Designing a nanobody against a nuclear transport factor 2 family protein

The target is a nuclear transport factor 2 family protein from Cyclobacteriaceae: MNQTQKQIASDFSLGNFAEVFEYMADNIRWEIIGEQTLEGKEMVKTHCQNIATYFQSVSTDFKIHQTIEENGKVAIIGLGEFIREGKTVSKISACDVYQFDSENKISSISSYCIEVFKTKNP

The starting nanobody, numbered sequentially along its chain: QVQLQESGGGLVQAGGSLRLSCAASGNLSDYHAVGWYRQAPGKEREFVAGIVETTTLYADSVKGRFTISRDNAKNTVYLQMNSLKPEDTAVYYCAAIGLLRFAIYWGQGTQVTVSS

Every structure and binding outcome here comes from computation rather than experiment.

Which way does affinity move with S29L/H32N/T55R/F102R? Sharply upward in the prediction, and this variant becomes the parent, the design that later swaps build on. In CDR3, F102 lay among target F17, W30, I32 and I51. R102 still touches W30 and I32, but also hydrogen-bonds to the target S13 backbone and takes over binder R101's salt bridge to target D96. Arginine's long stem and charged tip plausibly suit a greasy pocket containing an acid. Meanwhile, binder residue 32 moves from target F82 to F55, and target K118 trades a hydrogen bond with S29 for a salt bridge with binder D30. With four swaps and a shifted pose, no single change earns the credit.

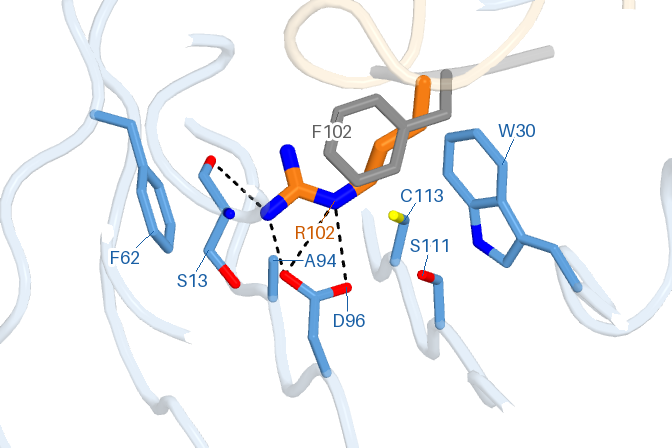
F102R with target S13, W30 and D96, showing the old side chain in gray, the new in orange and target residues in blue. Throughout, dashed lines are the polar contacts of just the one model drawn; the text goes by what most predictions agree on, which may be fewer bonds.

Does L57G hurt binding? No, it is predicted to be essentially neutral, and the parent stays. Glycine gives up this CDR2 leucine's contact with target Y54, while binder A33 gains one with target F55, perhaps compensating.

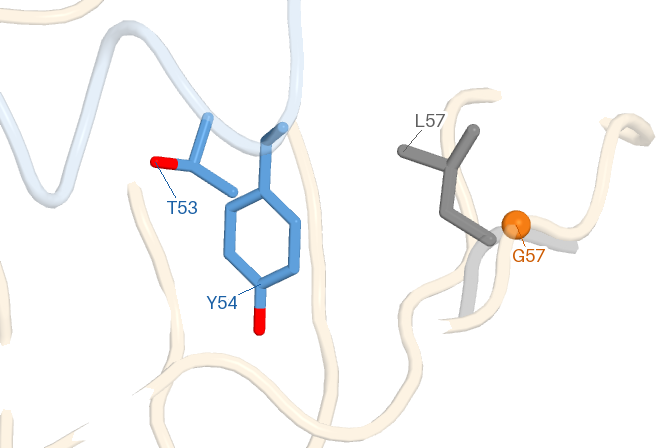
L57G with target T53 and Y54.

Following N32I/V34M/I97L/I104F, how does the binder compare with the parent? It is predicted to bind worse and is dropped. Binder residue 32 moves from target F55 to F82, and residue 97 from target Y54 to F55. The bulkier F104 keeps its backbone bond to target Q36 but leaves H47 for N50 and Y54. These swaps add or preserve hydrophobicity, so shape may be the problem.

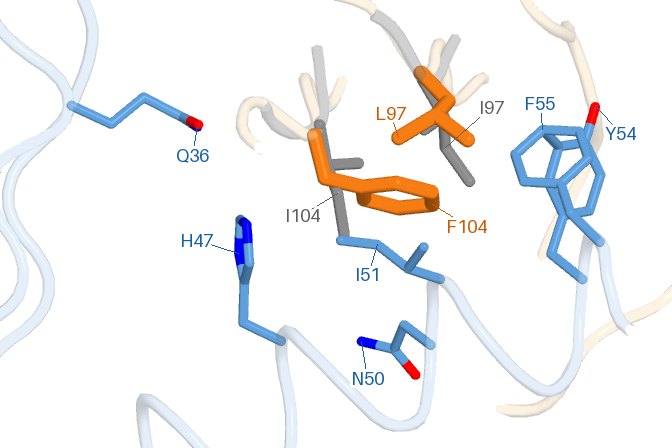
I104F and I97L with target H47, I51, Y54 and F55.

Does D30Y/R101W/R102L/Y105S tend to improve or spoil binding? It spoils predicted binding badly, so the parent stands. Y30 loses the salt bridge to target K118, L102 loses the one to target D96, and S105 lacks tyrosine's hydrogen bond to target E35. In the altered pose W101 rests against target F55 and F82, apparently too little to repay those polar losses.

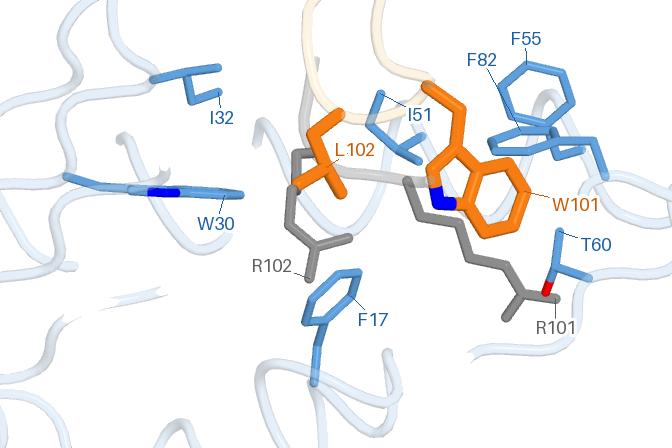
R102L and R101W with target I32, F55 and F82.

Is R55Y likely to hurt the interaction? Yes, the modelled loss is large, and the swap is rejected. R55 in CDR2 only grazes target Y54, S57 and V58, whereas tyrosine settles against target R84. Binder Y37 and L57 lose target Y54, and binder R101 loses target F55, suggesting that the new contact costs packing along the target's helix.

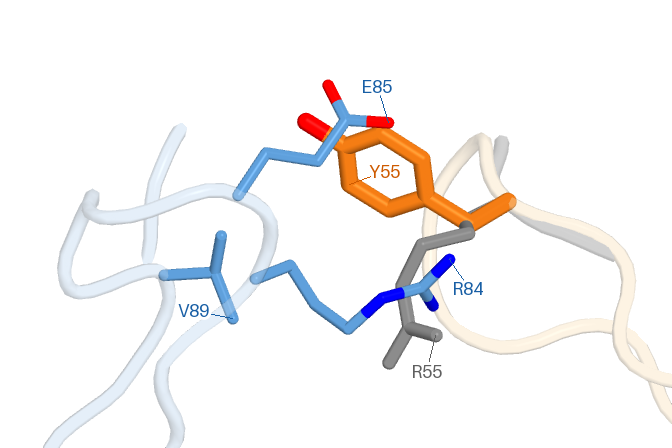
R55Y with target R84, E85 and V89, the old binder overlaid on the new pose.

If only improvements are worth keeping, does R102N qualify? It doesn't; predicted binding is flat. Asparagine retains contact with target W30 and the backbone bond to H47 but loses the bonds to D96 and S13. The binder repositions, bringing its N32 and E53 onto target F82 and its L99 onto target Y54, which may offset the loss.

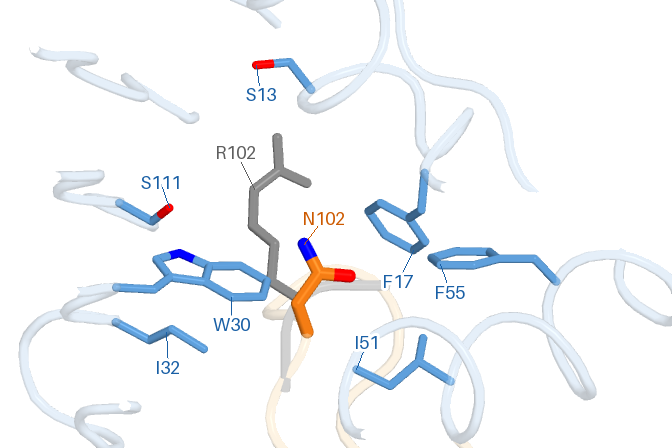
R102N with target S13, F17 and W30.

In which direction does I51Y move affinity? Upward, by the computation, and this variant is the new parent. Binder residue 51, in CDR2, merely brushes target Y54 before and after. Binder N32 gains contact with target F82, so the effect may be indirect, but the contacts offer no clear explanation.

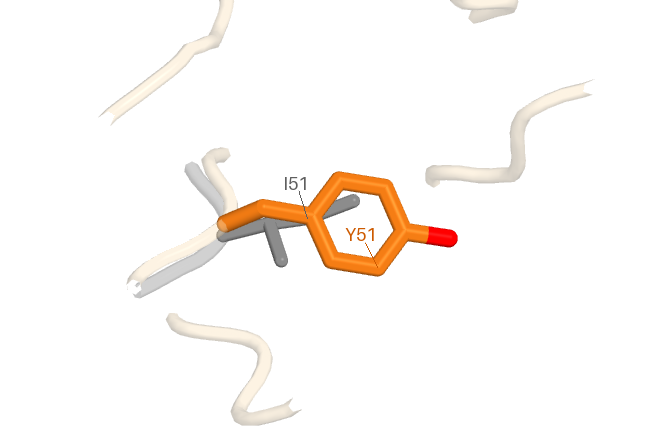
I51Y, with no target residue near enough to draw.

Would ordering G35P/L100Y/R101G mean giving up any binding? Yes, predicted binding suffers greatly, and the parent is kept. P35 loses glycine's backbone hydrogen bond to target Y54, consistent with proline's lack of an amide hydrogen. As the pose changes, Y100 leaves target F62, G80 and F82 for E35, C113 and E115. G101 has no side chain to replace arginine's packing against target F55 and T60. Any of these could contribute.

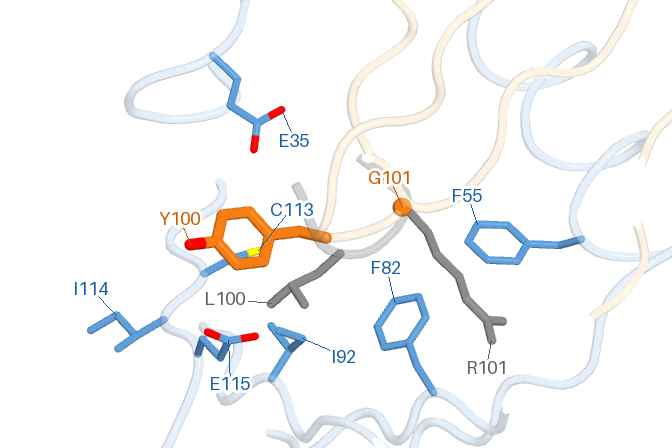
L100Y and R101G with target E35, F55, F82 and E115, the old binder overlaid on the new pose.

How does the binder compare with the parent after R102Q? Its computed binding is far worse, so arginine stays. Glutamine still touches target W30 and even hydrogen-bonds to D96, but the salt bridge and the bond to target S13 disappear. A neutral hydrogen bond seems a poor substitute for the charge pair, although R102N suggests that repacking can sometimes cover the loss.

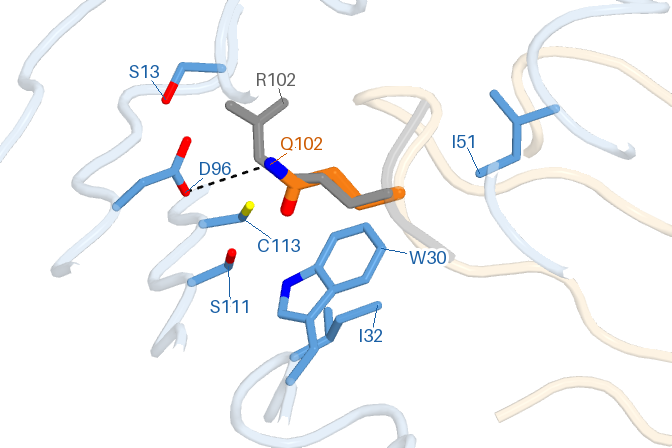
R102Q with target S13, W30 and D96.

Does L29R/V34I/G50R/L100T improve binding or spoil it? It seems to do neither in the prediction and is not carried forward. In a shifted pose, R50 hydrogen-bonds to target T53, and T100 exchanges the hydrophobic patch around target F82 for hydrogen bonds to E35. R29 loses the backbone bond to target R84, and binder D30 loses its salt bridge. Gains and losses appear to cancel.

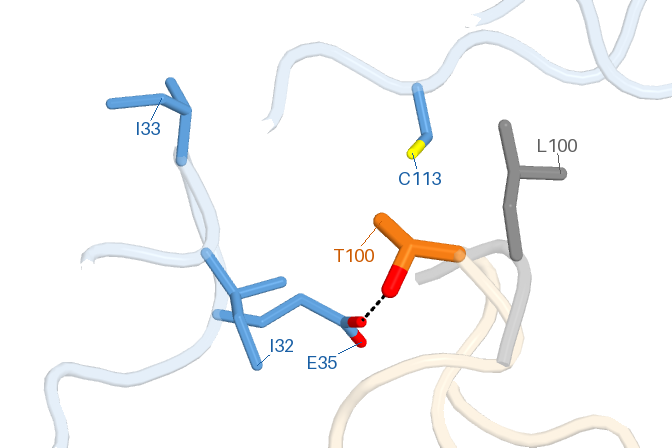
L100T with target I32, E35 and C113, the old binder overlaid on the new pose.

Is R102S likely to harm the interaction? Yes, the expected harm is severe, and the parent remains. Serine keeps the backbone bond to target H47 but, as the binder shifts, lies against target I51 and F55 instead of W30, S13 and D96. Binder R101 touches D96 without forming a salt bridge, so this rearrangement apparently fails to replace what R102 supplied.

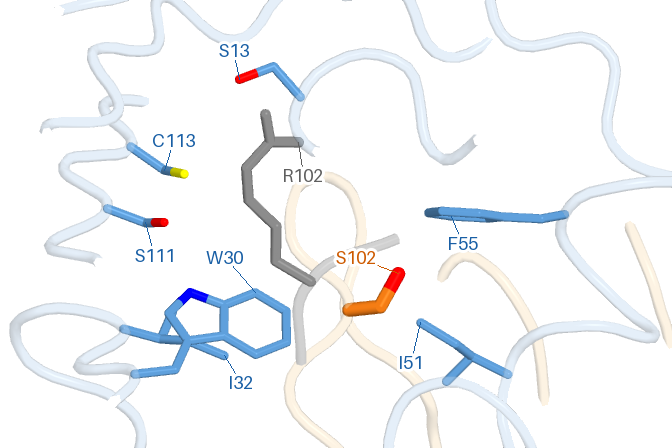
R102S with target S13, W30, I51 and F55.

On a budget that covers only better binders, does I97A qualify? It doesn't; predicted binding falls steeply. Isoleucine in CDR3 spans target I51 and Y54, while alanine reaches only Y54. The pose moves, and CDR1 loses contacts with target R84, K118 and F55. The larger side chain may brace the binder against the helix.

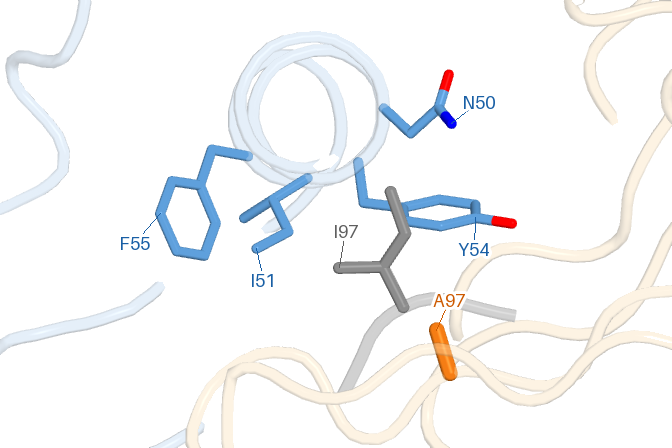
I97A with target I51 and Y54.

Where does affinity go with V34M/E53G/G98D? Predicted affinity rises, making this variant the parent. V34 only skimmed target Y54, whereas M34 hydrogen-bonds to it through the backbone. G53 lightly touches target F82 and R84, and residue 98 has no lasting contact in either form. In the new pose binder L99 gains target Y54 and F55, so the swaps may work by reseating the loops. None is isolated, and V34M also appeared in a losing variant.

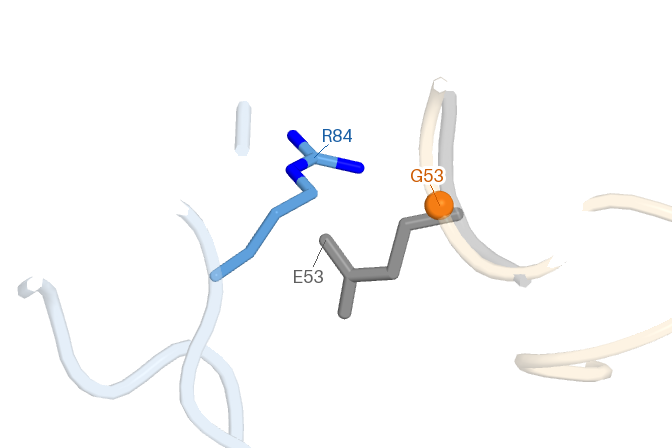
E53G with target R84, the old binder overlaid on the new pose.

Does L28I cost any binding? No, it is computed to be about neutral, and the parent is unchanged. Neither side chain makes a stable target contact from this CDR1 position, which probably explains the indifference.

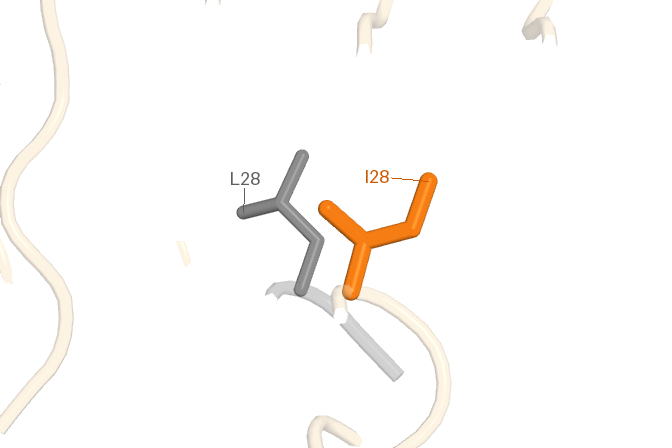
L28I, with no target residue near enough to draw.

Following I104T, how does the binder measure up to the parent? It is predicted to bind far worse and is set aside. Threonine preserves the backbone bond to target Q36 but loses isoleucine's packing against target H47 and I51. Binder M34 and Y37 also lose hydrogen bonds to that helix, though Y37 gains another. A smaller, polar side chain seems ill suited to this surface.

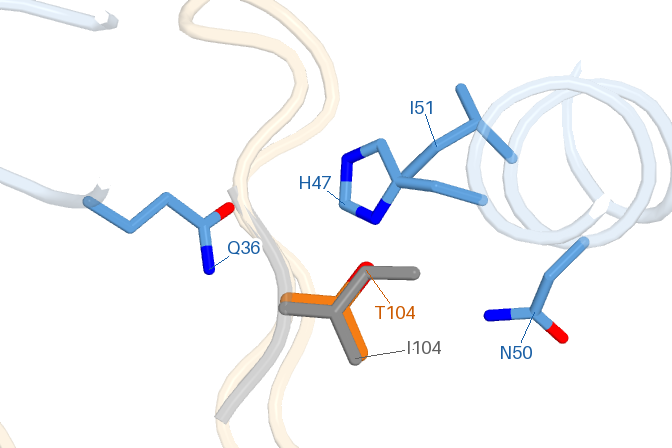
I104T with target Q36, H47 and I51.

On the present parent, does R102Q tend to improve or spoil binding? It spoils modelled binding, plainly though less than before, and is not kept. Glutamine holds on to target W30 and H47 and adds F17, but forfeits the D96 salt bridge, again pointing to the value of the charge.

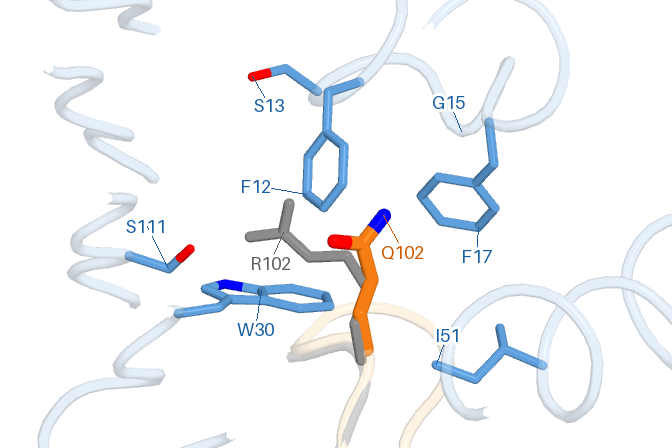
R102Q with target F17 and W30.

The best design overall carries S29L/H32N/V34M/I51Y/E53G/T55R/G98D/F102R and is predicted to bind far better than the start, with a confidently modelled interface: QVQLQESGGGLVQAGGSLRLSCAASGNLLDYNAMGWYRQAPGKEREFVAGYVGTRTLYADSVKGRFTISRDNAKNTVYLQMNSLKPEDTAVYYCAAIDLLRRAIYWGQGTQVTVSS

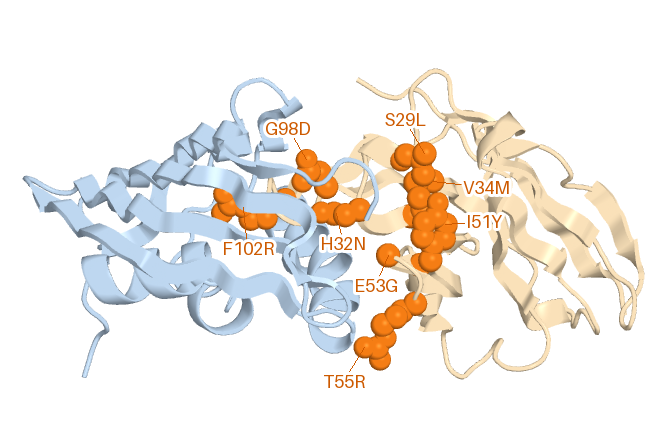
The final complex, with the target pale blue, the binder pale orange and side chains that differ from the start as orange spheres.

The predictions favor a binder whose CDR3 combines charge pairing with hydrophobic fit. They prefer arginine at 102, reaching past target W30 to D96, and isoleucines at 97 and 104 against the helix bearing target H47, I51 and Y54. In the best design, binder L99 and L100 cover target Y54, F55, F82 and I92. Polar support runs from binder D30 to target K118, from binder R101 and Y105 to target E35, and from binder Y37 and the M34 backbone to the helix. Tyrosine is favored at binder position 51 despite little direct contact, while positions 28 and 57 tolerate the swaps tried.

The predictions disfavor shrinking 97 to alanine or 104 to threonine, tyrosine at 55, and glutamine or serine at 102, where asparagine only breaks even. They also argue against combinations that strip several polar links at once, or that gain new contacts by giving up the hold on the target's Y54 helix.